Researcher: The target is an HTH arsR-type domain-containing protein: MASRTSSPLVHPDTDDLDLFKIMSALTDETRLTIVVTLSVSPGLACSGFTQDVTASVLTRHFRVLREAGLIRQHDVGTRRFNTLRKEDLDQRFPGLLDLVLKESVGRVEPYVNAESA

The starting nanobody, numbered sequentially along its chain, is: QVQLQESGGGLVQAGGSLKLSCTASGLTSSIYAMGWFRQIARKKREFVASIHVKYNVKNYLDSVKGRFIISRDDAKNTLYLQMNSLKPEDTAVYYCAASRSVGRPVEPEYYDYWGQGTQVTVSS

Computed backbone of the complex, before any changes:
Amino acid sequence: MASRTSSPLVHPDTDDLDLFKIMSALTDETRLTIVVTLSVSPGLACSGFTQDVTASVLTRHFRVLREAGLIRQHDVGTRRFNTLRKEDLDQRFPGLLDLVLKESVGRVEPYVNAESA
Amino acid sequence: QVQLQESGGGLVQAGGSLKLSCTASGLTSSIYAMGWFRQIARKKREFVASIHVKYNVKNYLDSVKGRFIISRDDAKNTLYLQMNSLKPEDTAVYYCAASRSVGRPVEPEYYDYWGQGTQVTVSS
Repeated sequence: MASRTSSPLVHPDTDDLDLFKIMSALTDETRLTIVVTLSVSPGLACSGFTQDVTASVLTRHFRVLREAGLIRQHDVGTRRFNTLRKEDLDQRFPGLLDLVLKESVGRVEPYVNAESA
Repeated sequence: QVQLQESGGGLVQAGGSLKLSCTASGLTSSIYAMGWFRQIARKKREFVASIHVKYNVKNYLDSVKGRFIISRDDAKNTLYLQMNSLKPEDTAVYYCAASRSVGRPVEPEYYDYWGQGTQVTVSS
């Protein structure tokens, strides 16, 4: 997914993070794979995600993750970069992100596998 | 309760190579990431390279990409850093680190276990 030079990104404050919204965002295999990918390749731009889904579908998945508070997005020029909000999630829900990531081993594979190995 | 022991540091001429080793012992099944960090006196530890123990995804500091190679021997619980084309600015104490946590492979504060460090000195 390519970054756009358009409207500003809105992220929930840490105090407003909602467990149900986070769990709902993680129950999708594509979104779980995005989160796992960011856990091993921090700060990856949207264009760094190789997948079978269309650009518009991928954009929606990133929006769901951002609005749930799992990722933070920021733009540099025309590229949009993504990071896990690990510090915020650990503060609000200690242990949750770690449990999700550890239990995902063997369930999903990060997108940046072959060339990075 | 993981113990890390580095070896392989020393003095080398610019353009030379060194291979660092780090042997892990104790409850090593709890480790999800390992990495190398370096420190010049009175500065914060700088990320050099990391590897995810299960996925084998590697991350490198931009200034060492193409010169340094991180690898791991699972059977020996040993982490390596092959350092090629060394420059004087690579001079530092190099630390092996391991983490029970995931999601921040380049941040030193997310590593739980640290070795004692090994000095690498690159002379011009």

Modeller: Every structure and outcome here is computed, and nothing has been measured.

Researcher: What does the first round, Lys54→Arg with Lys58→Ser in the binder's CDR2, do?

Modeller: It is predicted to weaken binding. Arg54 rests on target Val105 as the lysine does, and position 58 makes no steady contact either way. Farther off, binder Arg104 loses its salt bridge to target Glu87, though the local contacts don't explain why.

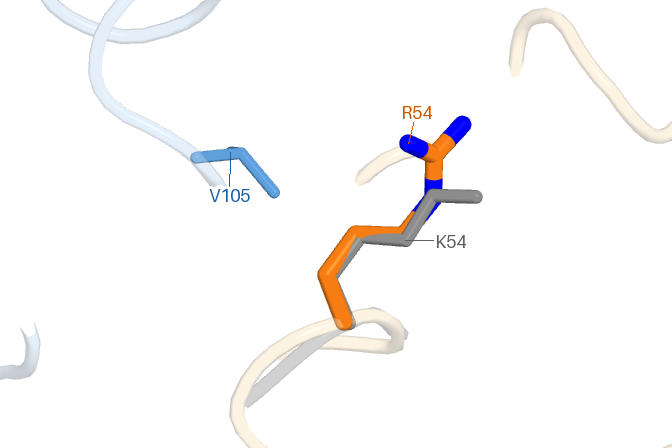
Lys54→Arg beside target Val105, with the old side chain gray, the new one orange and target residues blue. These views use one predicted model apiece and draw its polar contacts as dashes; the text counts only contacts that most of the models share.

Researcher: What about Ala33→Ile in CDR1 and Val53→Leu in CDR2?

Modeller: That is a predicted gain, and both swaps enter the current lead. Neither position steadily touches the target, so the larger side chains may act by adjusting the loops. Binder Val102 now packs against target Asp98 and hydrogen-bonds to it through its own backbone, while binder Tyr55 loses a hydrogen bond to the backbone of target Val108.

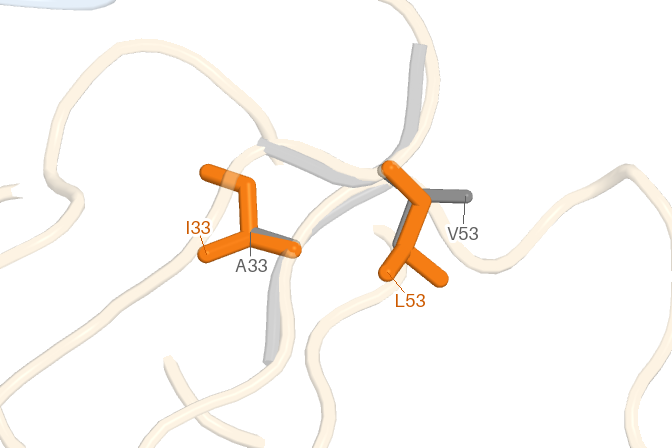
Ala33→Ile and Val53→Leu, with no target residue near enough to draw.

Researcher: And Tyr32→His in CDR1 with Arg104→Ser in CDR3?

Modeller: The predicted loss is large. His32 keeps the tyrosine's contact with target Lys102. Ser104 still touches target Lys86, but lacks the arginine's salt bridge to Glu87 and hydrogen bond to the Leu84 backbone. Binder Arg100, Ser101 and Val102 lose hydrogen bonds too, and binder Glu109 ends up near target Glu87. Removing a positive charge beside that acid plausibly contributes.

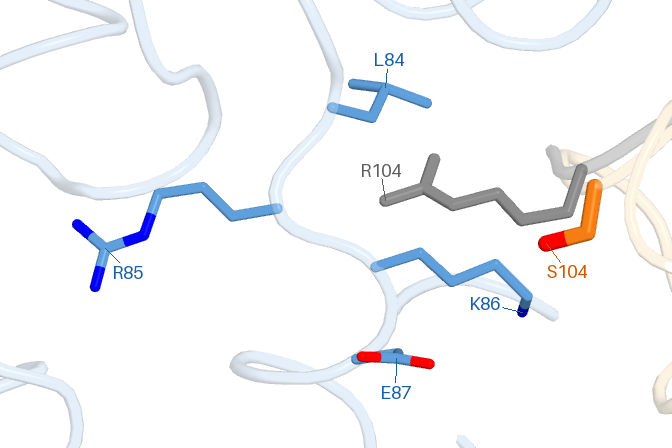
Arg104→Ser with target Leu84, Arg85, Lys86 and Glu87.

Researcher: How do His52→Tyr and Asn56→Lys fare in CDR2?

Modeller: They are predicted to weaken binding sharply. Tyr52 keeps the histidine's contact with target Val40 and adds a hydrogen bond to the Ser39 backbone, while position 56 still only grazes the target's tail. However, binder Tyr55 comes off target Val105, and binder Val102 off target Asp98. The larger ring may shift the fit.

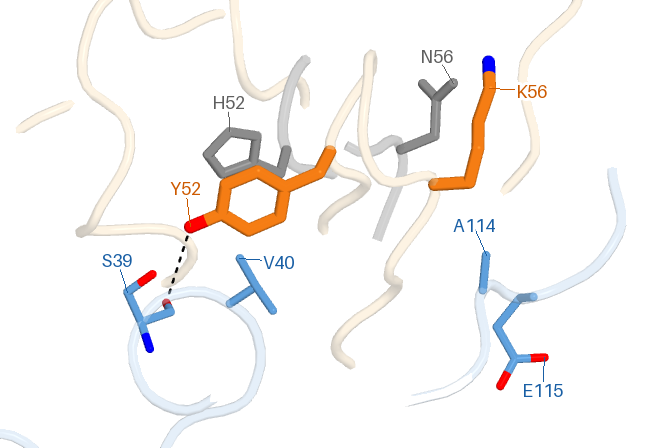
His52→Tyr and Asn56→Lys with target Ser39, Val40, Ala114 and Glu115.

Researcher: What happens with Gly103→Met and Arg104→Gln in CDR3?

Modeller: They bring a large predicted loss. Met103 packs against target Ser39, Leu84, Lys86 and Leu101, which glycine only skims. But neutral Gln104 gives up the arginine's hold on target Leu84, Lys86 and Glu87, and binder Arg100 and Ser101 lose their hydrogen bonds. The extra packing apparently cannot replace those polar contacts.

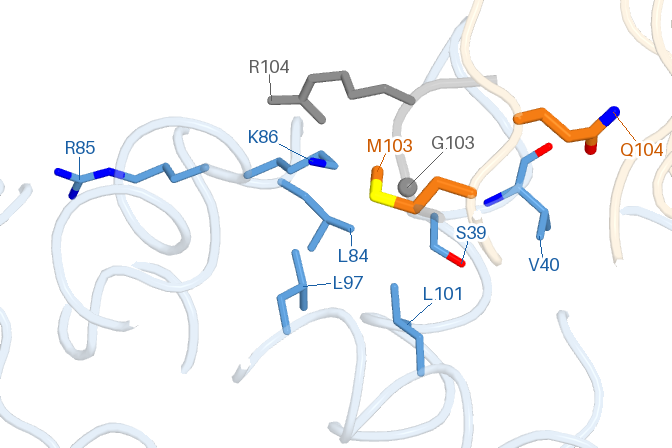
Gly103→Met and Arg104→Gln with target residues including Leu84, Lys86 and Leu101.

Researcher: And Tyr55→Leu in CDR2 with Tyr110→Lys in CDR3?

Modeller: Binding is predicted to weaken greatly, and the variant cannot be placed reliably on the target. In the current lead, Tyr55 covers target Val36, Val40, Val105, Glu109 and Pro110, while Tyr110 lies against target Lys86 and hydrogen-bonds to Glu87. Leucine may be too small for that broad, largely nonpolar patch, but either swap could be responsible.

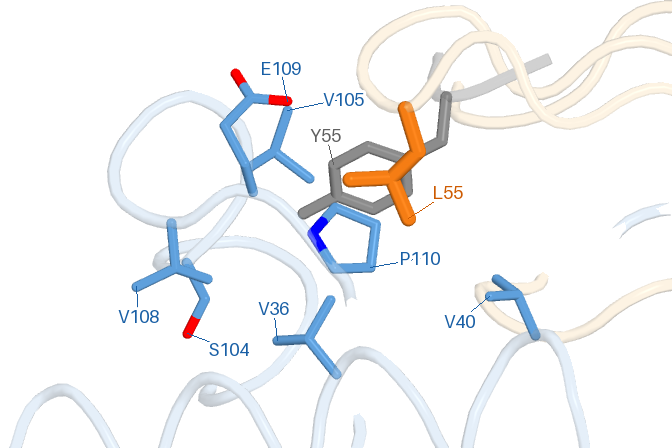
Tyr55→Leu with target residues including Val36, Val40, Val105 and Pro110.

Researcher: What comes of Asn56→Arg in CDR2, with Val106→Leu and Glu107→Asp in CDR3?

Modeller: Together they are predicted to strengthen binding, so all three join the current lead. Arg56 only brushes target Ala114, and Leu106 sits on target Pro42, much like the residues they replace. Binder Tyr55 gains a hydrogen bond to the backbone of target Ser104. Yet Asp107 brings a like charge near target Glu87, and binder Tyr110 loses its hydrogen bond there, so the contacts give no clear explanation.

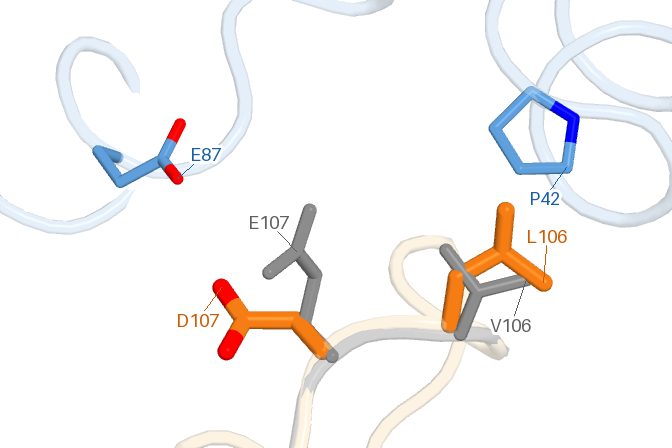
Val106→Leu and Glu107→Asp with target Pro42 and Glu87.

Researcher: How do Tyr32→His and Arg104→Ser behave on this background?

Modeller: The result is a predicted loss, milder than before. His32 now hardly reaches target Lys102, and binder Arg100 loses its backbone hydrogen bond to that lysine. Ser104 touches target Lys86 but drops the bond to the Leu84 backbone. Arg104 has no salt bridge in the current lead, which might explain the smaller cost.

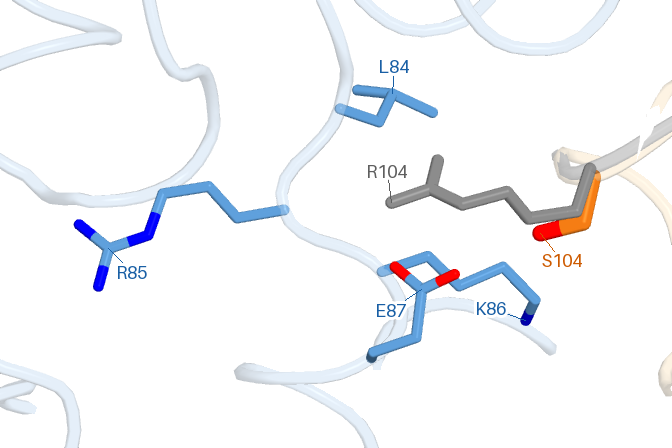
Arg104→Ser beside target Leu84, Arg85, Lys86 and Glu87.

Researcher: What about Lys54→Ile and Tyr55→Ala in CDR2?

Modeller: The predicted loss is severe, with no trustworthy pose. In the current lead, both residues lean on target Val105, and Tyr55 also covers Val36, Val40 and Pro110 and bonds to the Ser104 backbone. Alanine can supply neither that surface nor that bond. Both variants lacking a ring here have uncertain poses, suggesting it is an anchor, though each carries another swap.

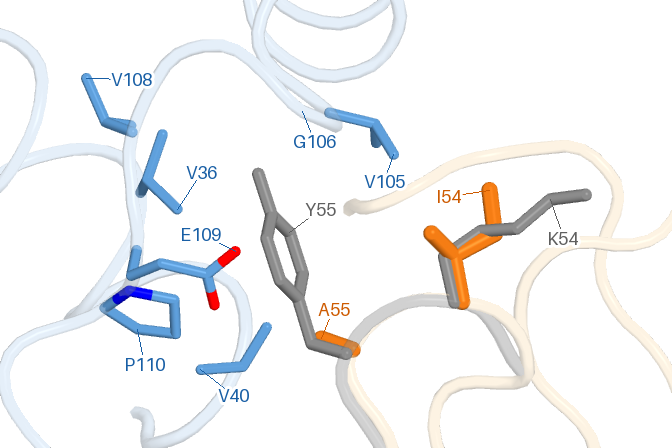
Tyr55→Ala and Lys54→Ile, laid onto the earlier design's pose, with target residues including Val36, Val40 and Val105.

Researcher: And Gly103→Phe, Arg104→Asn and Leu106→Ile in CDR3?

Modeller: These are predicted to weaken binding substantially. Phe103 presses on target Ser39, Lys86 and Leu101, but Asn104 bonds to the target's Val40 backbone instead of holding Leu84 and Lys86, and Ile106 leaves target Pro42. Binder Tyr55, Arg100 and Ser101 each lose hydrogen bonding, so the loop changes seem to disturb the wider interface.

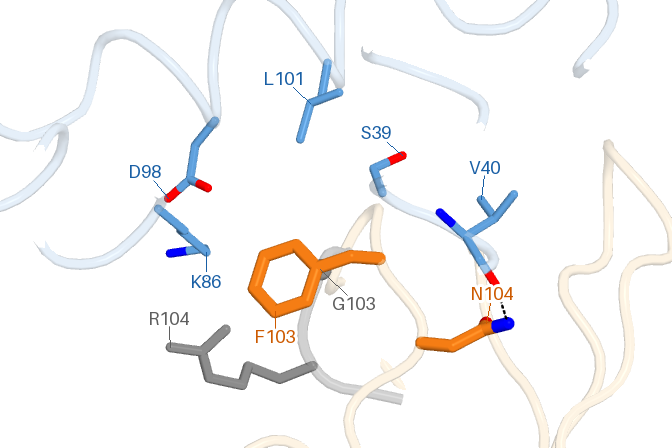
Gly103→Phe and Arg104→Asn, with the old binder laid onto the new pose, beside target residues including Val40, Lys86 and Leu101.

Researcher: What do Tyr32→Trp in CDR1 and Tyr110→Pro in CDR3 do?

Modeller: They give a predicted gain and pass into the current lead. Trp32 keeps the contact with target Lys102 and reaches Val105 too, as suits a larger ring over nonpolar carbons. Pro110 gives up the tyrosine's packing on target Lys86 and Glu87, so that appears dispensable. Binder Tyr55 regains its bond to the target's Val108 backbone, and binder Val102 now meets target Lys102. The credit belongs to the pair.

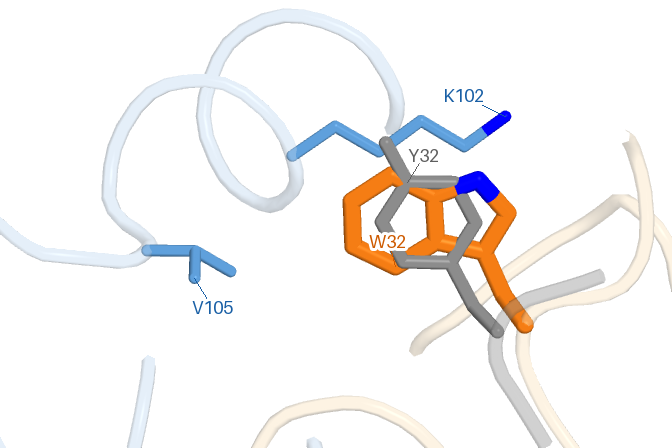
Tyr32→Trp with target Lys102 and Val105.

Researcher: What about Trp32→Tyr in CDR1 with Tyr55→Phe in CDR2?

Modeller: Binding is predicted to weaken. Tyr32 touches target Val105 but not Lys102. Phe55 keeps the nonpolar packing, yet without a hydroxyl it loses the bonds to the backbone of target Ser104 and Val108. Binder Arg100 and Ser101 also lose hydrogen bonds, and binder Arg104 comes near the like-charged target Lys86. The ring may secure the pose while the hydroxyl refines it.

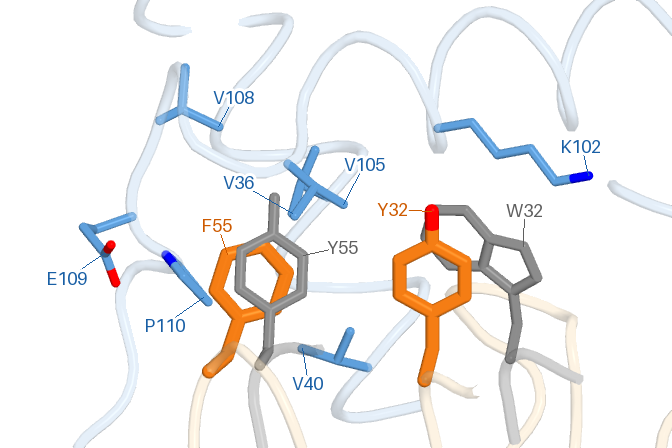
Tyr55→Phe and Trp32→Tyr with target residues including Lys102, Val105 and Val108.

Researcher: And Trp32→Tyr paired with Ser101→Gly in CDR3?

Modeller: A large predicted loss follows. Tyr32 keeps both of the tryptophan's partners this time, but Gly101 has none of the serine's hydrogen bonds to target Lys86 and Asp98. Binder Val102 loses its backbone bonds to the same residues, and binder Tyr55 its bond to target Val108. Losing the hydroxyl and loosening the loop is the likelier cause.

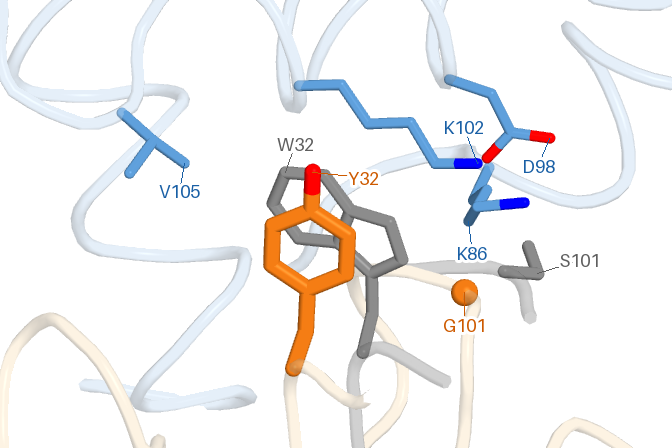
Trp32→Tyr and Ser101→Gly with target Lys86, Asp98, Lys102 and Val105.

Researcher: How do Val57→Met in CDR2 and Val102→His in CDR3 fare?

Modeller: They are predicted to weaken binding markedly. Met57 adds target Pro110 to the valine's contacts with Val40 and Val112. His102 keeps target Leu101 and the backbone bond to Asp98, but loses the bond to Lys86 and the packing on Asp98 and Lys102. Binder Tyr55 and Arg100 lose their hydrogen bonds. A polar ring may fit poorly here, or methionine may displace Tyr55.

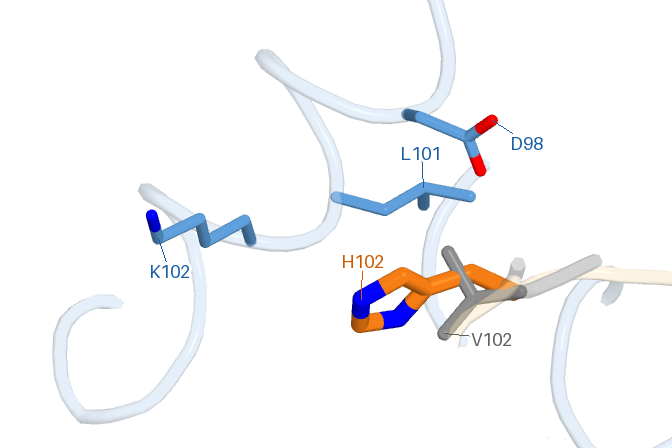
Val102→His with target Asp98, Leu101 and Lys102.

Researcher: What about Gly103→Leu and Arg104→Ser in CDR3?

Modeller: That is a predicted loss. Leu103 packs against target Lys86, Leu97, Asp98 and Leu101, while Ser104 lacks the salt bridge to target Glu87 that the arginine makes in the current lead. Binder Ser101 and Val102 lose their bonds to target Lys86, and binder Tyr55 its bond to target Val108. Every swap at 103 comes with one at 104, so glycine's own importance stays unresolved.

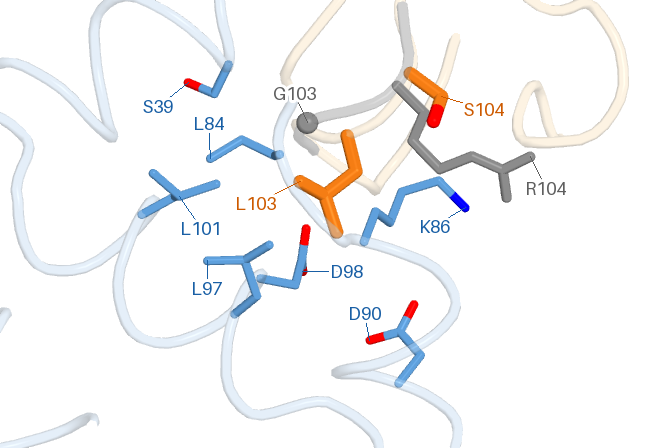
Gly103→Leu and Arg104→Ser with target residues including Lys86, Leu97, Asp98 and Leu101.

Researcher: Which design comes out best overall?

Modeller: The one carrying Tyr32→Trp, Ala33→Ile, Val53→Leu, Asn56→Arg, Val106→Leu, Glu107→Asp and Tyr110→Pro. It shows a large predicted gain over the start, with a confidently modelled interface: QVQLQESGGGLVQAGGSLKLSCTASGLTSSIWIMGWFRQIARKKREFVASIHLKYRVKNYLDSVKGRFIISRDDAKNTLYLQMNSLKPEDTAVYYCAASRSVGRPLDPEPYDYWGQGTQVTVSS

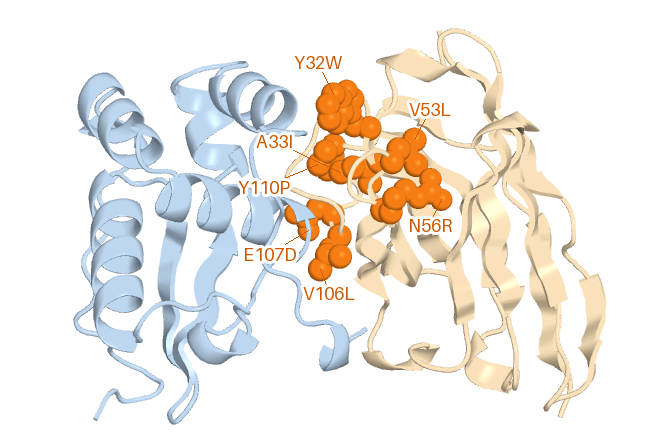
The final complex, with the target pale blue, the binder pale orange and the changed side chains as orange spheres.

Researcher: So what does this target want from a binder?

Modeller: With the caution that swaps never come singly, the predictions favor tyrosine at binder position 55, its ring over target Val36, Val40, Val105 and Pro110 and its hydroxyl near the target backbone. Binder His52, Lys54, Val57 and Asn59 support it, and a large aromatic at 32 spans target Lys102 and Val105.

In CDR3, they favor binder Ser101 bonding to target Lys86 and Asp98, compact Val102 against target Leu101, and long, positive Arg104 by target Glu87. The backbone of binder Arg100 holds target Lys102, while binder Pro105 and Leu106 cover target Pro42.

They disfavor removing the ring at binder position 55, the hydroxyl at 101 or the arginine at 104. Added bulk at 52, 57, 102 or 103 appears only in variants with predicted losses, where new contacts come alongside broken hydrogen bonds elsewhere.